User: My target is a pyridoxamine 5'-phosphate oxidase family protein from Georgenia, and my binder is a nanobody.

Target sequence: MDYDDGDRIKSLTELQCWELVESEDLARLAVSVDDRPDIFPVTYVSHGGKLYVRTTQGSKLLELAINNQVAVEIDKVQEDSATSVVMHGQARRLESEAEILAAEKLPLRTRRQITSPVYIEITPSDVNGRWFDFSPAEAG

Starting nanobody: QVQLQESGGGLVQAGGSLRLSCAVSGIEVEFAVMYWYRQAPGKQRELVAIILRAGETGYADSAKGRFTISRDNTKNTVYLQMDNLKPEDTAVYYCNARANGREYWGQGTQVTVSS

Co-folded model of the target and the binder:
């Protein structure tokens, strides 16, 4: 019997997508410049329907992502299933003092602010998620 | 250091109402996804309700139309209003928080619904 993808892969509702995005803190940020893709593992905080990433002045991430279209992937792998969300959006550097102070209050995990931090805001344009069933097939 | 403390459980007659509270310390509820789960004797723990950081809510089918999750950021507290209770709602109810890839559980509060 052939595997039925419709039963083992399901689309997430918007609520389910945002549940994953809002509960996790590790993402993969993708950019493309001159048809060359790059992927950066980043920590982030979801707030107000947007994602926030702290980086340093002069980082490769900052150089490539700023004022650019990006994609973000977030997942969670469980015993017999996985959830994955992909979003597309626009990344910008936070410039105003008010925005930077607000970003500094966000609970960005396990960082030290020992240098001049730079904050990137990602505004999603779309969010799509999938759920995967990896449970064993019933077989003899 | 993070603590979730449920309260408001007890014995109630079918058709009655209860309001559960989850007082949170060590994290801010406005930066977490907050959940109510329940576990009846001999059954698996099941999701009852969820509230996202942006305030959108979701419910298990068994709870829709009867239960309401809400959050008060100034009191750092999450609530579950349970109306039209049925004997099959009898369970230990748990508050759960997920933030920054971490998960925290309360100790649970017993809800018993008599016929």
């Amino acid at each position: 019997m052939d595997y039925d993808d419709g039963d083992r892969i399901k689309s997430l509702t918007e609520l389910q997508c945002w549940e994953l995005v809002e509960s996790e803190d590790l993402a993969r940020l993708a950019v493309s410049v001159d048809d060359r893709p790059d992927i950066f593992p980043v920590t982030y905080v979801s707030h107000g329907g947007k994602l926030y990433v702290r980086t340093t002045q002069g980082s490769k991430l900052l150089e490539l992502a700023i004022n650019n279209q990006v994609a973000v992937e977030i997942d969670k792998v469980q015993e017999d299933s996985a959830t994955s969300v992909v979003m597309h959006g626009q990344a910008r550097r936070l410039e105003s003092e008010a925005e930077i102070l607000a970003a500094e209050k966000l609970p960005l995990r396990t960082r030290r602010q020992i240098t001049s931090p730079v904050y990137i805001e990602i505004t999603p344009s779309d969010v799509n998620g999938r759920w995967f069933d990896f449970s064993p097939a019933e077989a003899g | 250091q993070v603590q979730l403390q449920e309260s408001g459980g007890g014995l109630v007659q079918a058709g009655g109402s209860l309001r559960l509270s989850c007082a949170v310390s060590g994290i801010e509820v406005e930066f977490a996804v907050m959940y109510w789960y329940r576990q009846a004797p001999g059954k698996q723990r099941e999701l009852v309700a969820i509230i996202l950081r942006a305030g959108e809510t979701g419910y298990a089918d068994s709870a829709k139309g009867r239960f309401t999750i809400s959050r008060d950021n100034t009191k750092n507290t999450v609530y579950l209003q349970m109306d039209n209770l049925k004997p099959e709602d009898t369970a230990v109810y748990y508050c759960n928080a997920r933030a920054n890839g971490r998960e925290y559980w309360g100790q649970g509060t017993q809800v018993t619904v008599s016929s």

What is the site like?

Expert: It centres on a target helix bearing hydrophobic Leu15 and Trp18, acidic Glu19 and Glu22, and Ser23. All three nanobody CDR loops reach it. Numbering runs sequentially along each chain, without an antibody scheme. Every structure and outcome here is computed rather than measured.

User: I need a binder at least as good as the parent, meaning the best design so far. Does Arg53Phe with Ala54Val clear that bar?

Expert: No, it is predicted to fall far short. In CDR2, Arg53 hydrogen-bonds to the backbone of target Ser46, while Ala54 grazes target Glu22. A phenyl ring cannot make that bond, but the variant has no reliable placement, so the cause is uncertain.

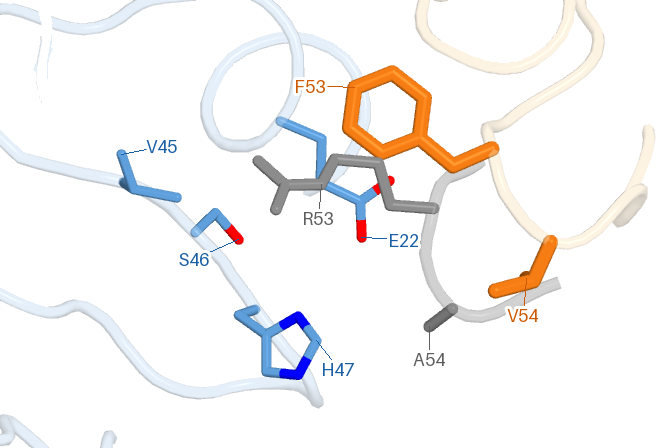
Arg53Phe and Ala54Val near target Glu22 and Ser46, with old side chains gray, new ones orange and target residues blue. In every panel, a dashed line is a polar contact in that particular model; only those that persist from model to model count as bonds in the text.

User: Is Arg53Leu with Ala99Asp tolerated without loss of affinity?

Expert: No, predicted affinity drops sharply, and no clear binding mode emerges. Leucine also lacks a donor for target Ser46. Ala99, in CDR3, lightly touches target Ser23, and aspartate there may be repelled by the acidic surroundings.

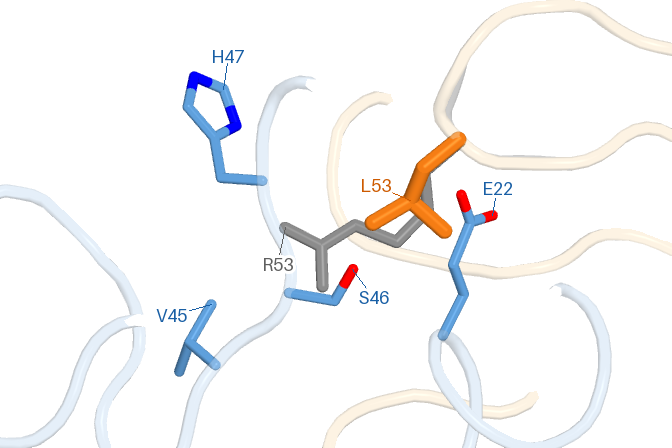
Arg53Leu overlaid on the parent's pose, beside target Glu22 and Ser46.

User: Does Ile50His with Glu56Val enhance binding?

Expert: No, it greatly reduces predicted binding. Ile50 rests against target Glu19 and Glu56 against target Leu15. Polar histidine or shorter valine may spoil that fit, though the new contacts cannot be assigned.

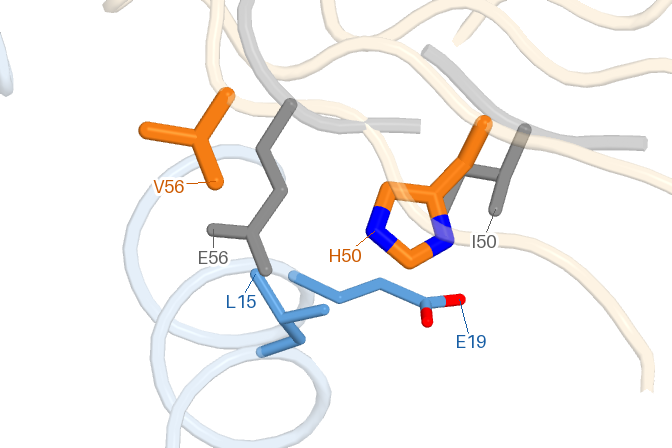
Ile50His and Glu56Val with target Leu15 and Glu19.

User: Does Ile50Asp with Arg53Ser at least match the parent?

Expert: No, it is modelled as far weaker, with no settled position. Aspartate would put a negative charge beside target Glu19, and serine is probably too short to reach target Ser46.

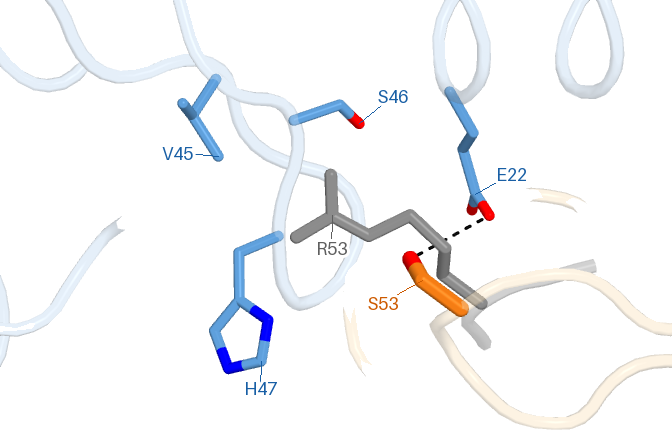
Arg53Ser near target Glu22 and Ser46.

User: Can the binder take Leu52Gln with Arg102Asn and keep its affinity?

Expert: No, a large loss is predicted. Leu52 nestles against target Leu15, Trp18 and Glu19, while Arg102 lies near the like-charged target Arg109. No dependable structure results, but polar glutamine on that hydrophobic patch plausibly costs more than easing the repulsion gains.

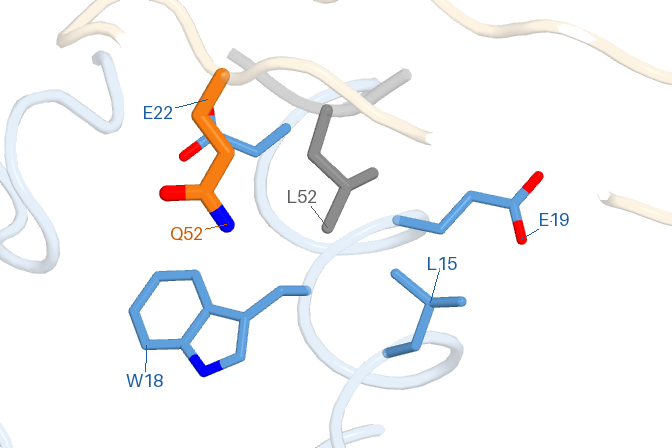
Leu52Gln against target Leu15, Trp18 and Glu19.

User: Do Tyr35Lys and Leu52Asp strengthen binding?

Expert: No, computed binding is much weaker, with no convincing complex. Tyr35, in CDR1, leans on target Glu19 and hydrogen-bonds to it. Lysine might pair with that acid but lacks the ring, and Asp52 would bring charge onto the hydrophobic patch.

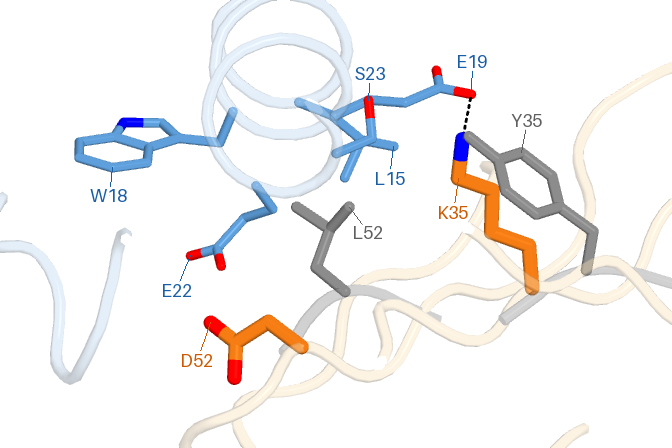
Tyr35Lys and Leu52Asp with target Leu15, Trp18 and Glu19.

User: Is Val33Tyr with Ala99Asn as good as the parent?

Expert: No, it is predicted to be far worse. Val33, in CDR1, fits against target Glu22 and Ser23, and Ala99 skims the same serine. Both replacements are larger, so crowding is plausible, although their placement is unresolved.

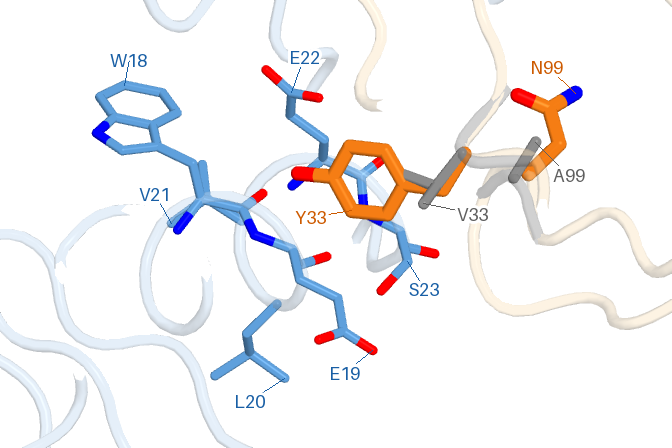
Val33Tyr and Ala99Asn overlaid on the parent's pose, near target Glu22 and Ser23.

User: Is Leu52Asn with Gly101Ile tolerated?

Expert: No, expected affinity falls steeply, leaving no trustworthy pose. Asparagine offers target Leu15 and Trp18 little hydrophobic surface. Gly101 makes a backbone-to-backbone hydrogen bond with target Ser23, a close approach that branched isoleucine may hinder.

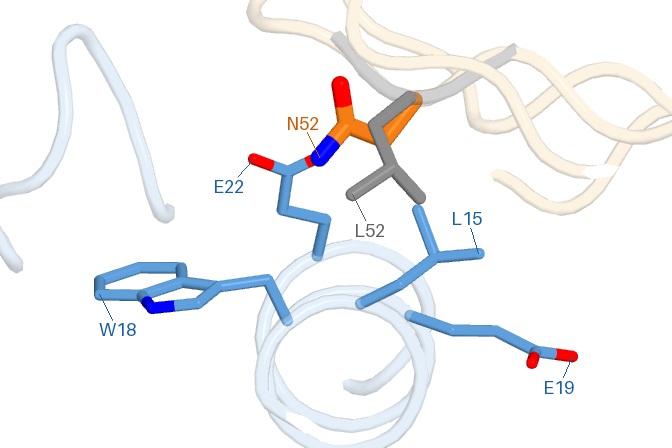
Leu52Asn overlaid on the parent's pose, beside target Leu15 and Trp18.

User: Does Ala54Gly with Arg98Tyr improve binding?

Expert: No, modelled binding is far poorer, and the geometry is uncertain. Ala54 has little contact to lose, but Arg98, in CDR3, forms a salt bridge with target Glu19. Neutral tyrosine cannot replace it, which may outweigh any relief from the nearby positive target Lys76.

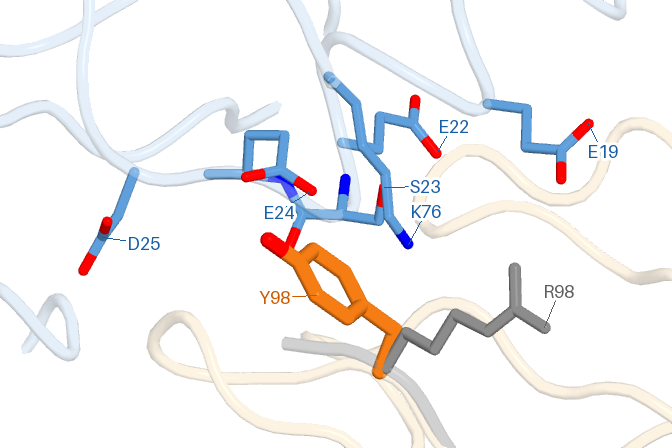
Arg98Tyr overlaid on the parent's pose, with target Glu19 and Lys76.

User: Does Leu52His with Gly58Met meet the parent's standard?

Expert: No, the prediction puts it far below, without a clear arrangement. Histidine is more polar and rigid than the leucine lying on target Leu15 and Trp18. Gly58 just brushes that Leu15, so methionine may lack room.

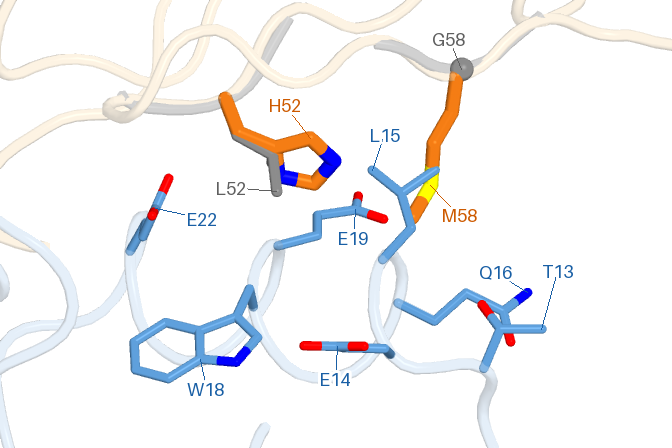
Leu52His and Gly58Met overlaid on the parent's pose, near target Leu15 and Trp18.

User: Does affinity survive Ala99Trp with Gly101Arg?

Expert: No, much of the predicted affinity is lost. Both small residues adjoin target Ser23, and bulky replacements could disrupt the backbone bond from Gly101. There is no reliable model to confirm this.

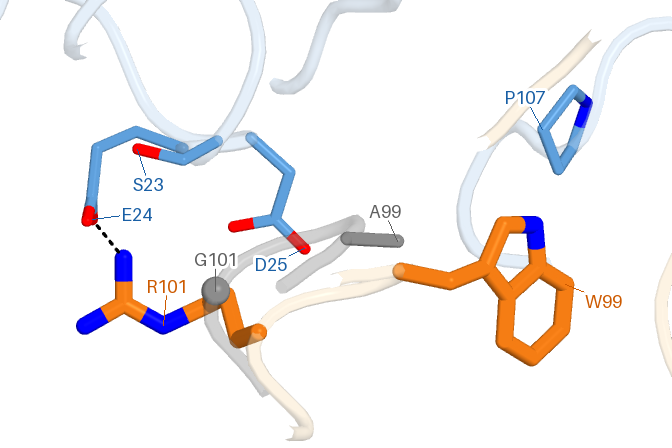
Ala99Trp and Gly101Arg with target Ser23, Glu24 and Pro107.

User: Does Arg53Lys with Asn100Gly enhance binding?

Expert: Yes, predicted binding improves, and this variant becomes the parent. Lys53 keeps arginine's hydrogen bonds to target Glu22 and Ser46, adds one to the Glu22 backbone and packs against Ser46. Gly100 gives up asparagine's contacts with target Asp25 and Pro107 but retains the backbone bond to target Ser23. Lysine may fit better, or glycine may relax the loop; their effects cannot be separated.

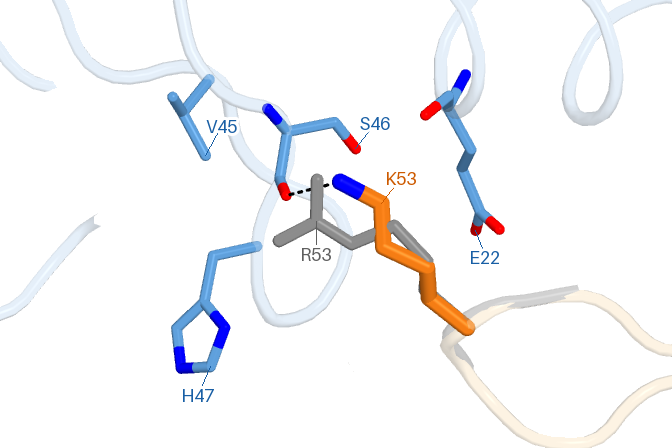
Arg53Lys beside target Glu22 and Ser46.

User: Is Ala54Val with Glu56Arg at least as good as this parent?

Expert: Yes, it is predicted to surpass it, and both substitutions carry forward. Where alanine only grazes target Glu22, Val54 packs against target Gly48. Arg56 keeps the contact with target Leu15 and adds a salt bridge to target Glu14. The charge reversal seems to suit this acidic helix, though valine may contribute too.

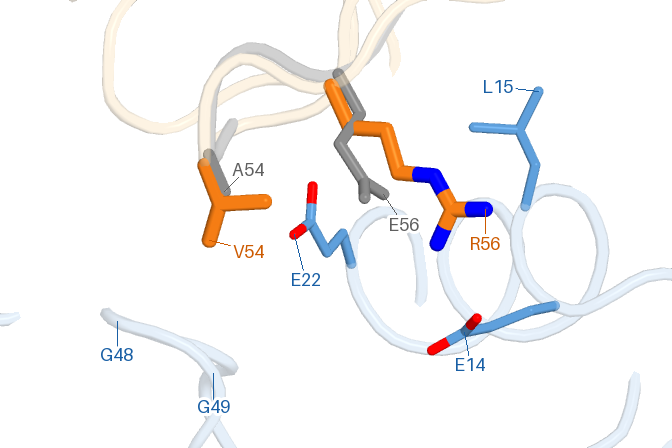
Ala54Val and Glu56Arg with target Glu14, Leu15 and Gly48.

User: Are Leu52Asp and Arg56Gln tolerated together?

Expert: No, computed affinity drops heavily, and the nanobody finds no definite position. Aspartate would replace leucine's packing with a negative charge near target Glu19 and Glu22, while glutamine cannot form the salt bridge to target Glu14.

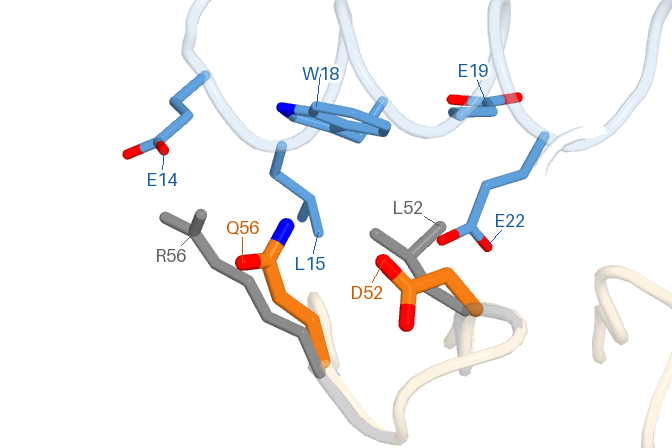
Leu52Asp and Arg56Gln overlaid on the parent's pose, near target Glu14, Trp18 and Glu19.

User: Does Gly101Arg with Arg102Thr tighten binding?

Expert: No, predicted binding weakens greatly. Arg101 gains a salt bridge to target Glu24, but loses glycine's backbone bond to target Ser23 and approaches target Arg109. Thr102 sheds its charge near that same arginine and makes no lasting contact. Elsewhere, binder Arg98 gains contact with Ser23 but loses its bridge to target Glu19, and Lys53 stops packing against target Ser46. The new bridge apparently comes at the expense of the wider fit.

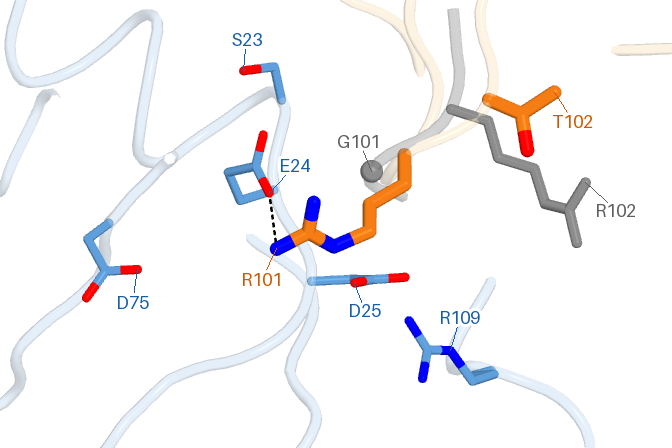
Gly101Arg and Arg102Thr with target Ser23, Glu24 and Arg109.

User: Does Leu52Phe with Arg56Thr hold level with the parent?

Expert: No, it is modelled to fall far behind. Phe52 touches the same target residues as leucine, but Thr56 loses the bridge to target Glu14 and scarcely reaches target Leu15. Binder Lys53 also loses its packing against target Ser46. The missing bridge is a likely cause, though the ring may share the blame.

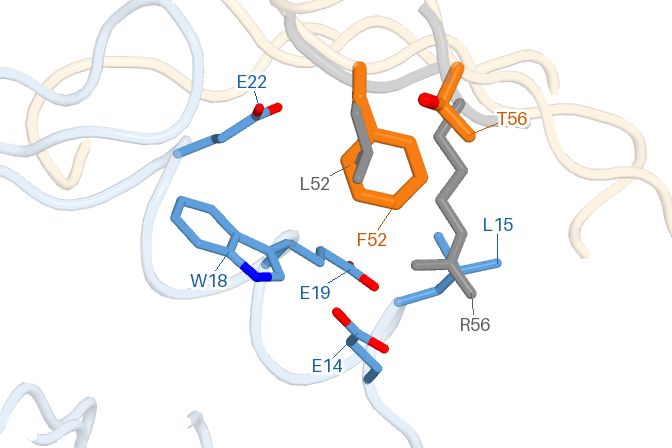
Leu52Phe and Arg56Thr with target Glu14, Leu15 and Trp18.

User: Is Lys53Ala with Arg102Tyr tolerated without loss of affinity?

Expert: Yes, predicted affinity even improves, making this the parent. Ala53 loses lysine's contacts with target Ser46, yet still touches target Glu22 and bonds to it through its own backbone. Tyr102 has no persistent contact, but removes a positive charge near target Arg109, which may help. Binder Phe31 gains packing against target His47 and Leu106, as does Val33 against target Glu19, while Gly100 loses a backbone bond to Arg109. Neither substitution can be credited alone.

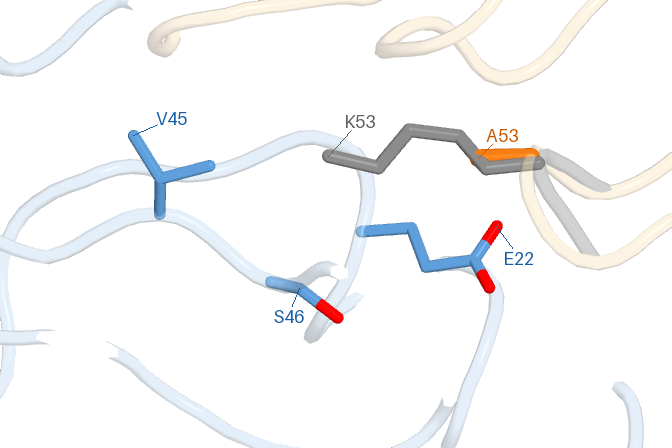
Lys53Ala near target Glu22, Val45 and Ser46.

User: Does Leu52Phe with Ala53Gly enhance binding?

Expert: No, expected binding is much reduced, with no credible pose. The ring may fit the target helix less well than leucine, and glycine removes the methyl group beside target Glu22, perhaps loosening CDR2.

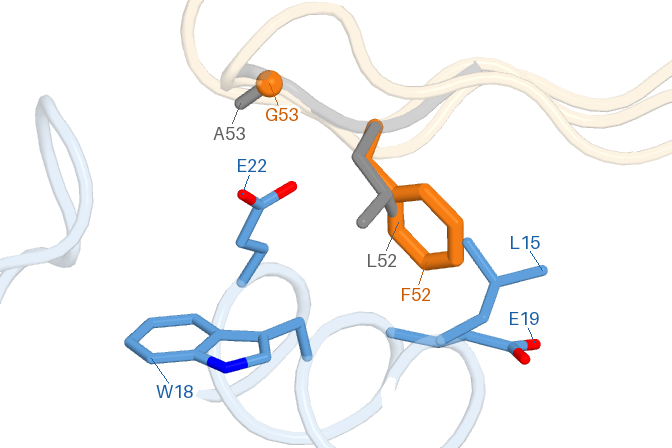
Leu52Phe and Ala53Gly overlaid on the parent's pose, near target Trp18 and Glu22.

User: Which design is best overall?

Expert: The one carrying Arg53Ala, Ala54Val, Glu56Arg, Asn100Gly and Arg102Tyr, which is predicted to bind far better than the starting nanobody.

Final sequence: QVQLQESGGGLVQAGGSLRLSCAVSGIEVEFAVMYWYRQAPGKQRELVAIILAVGRTGYADSAKGRFTISRDNTKNTVYLQMDNLKPEDTAVYYCNARAGGYEYWGQGTQVTVSS

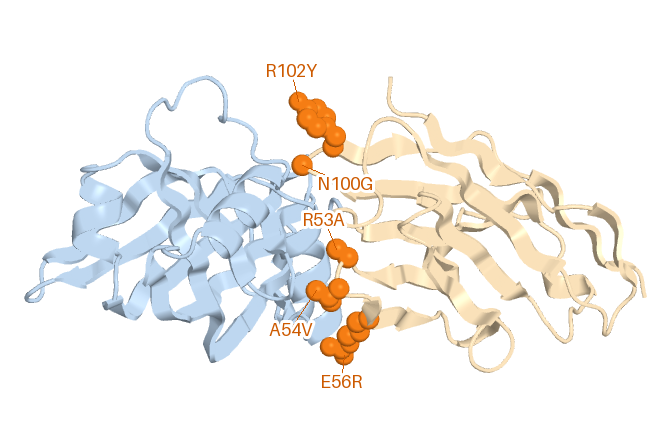
The final complex, with the target pale blue, the binder pale orange and side chains that differ from the start as orange spheres.

User: What does this target want from a binder?

Expert: The predictions favor hydrophobic packing on the helix, flanked by positive charges that meet its acids. Binder Leu52 covers target Leu15 and Trp18, while Arg56 and Arg98 pair with target Glu14 and Glu19. Binder Phe31, Val33, Ile50 and Val54 add nonpolar packing, and Tyr35 hydrogen-bonds to Glu19. Alanine suffices at binder position 53, whose backbone holds target Glu22. The models also favor small residues at 99 to 101, where the glycines bond to target Ser23, and possibly a neutral residue at 102.

They disfavor variants that replace Leu52, remove either salt bridge, add acids facing the helix or put bulk beside target Ser23. Because the substitutions come in pairs, each single-position preference remains an inference.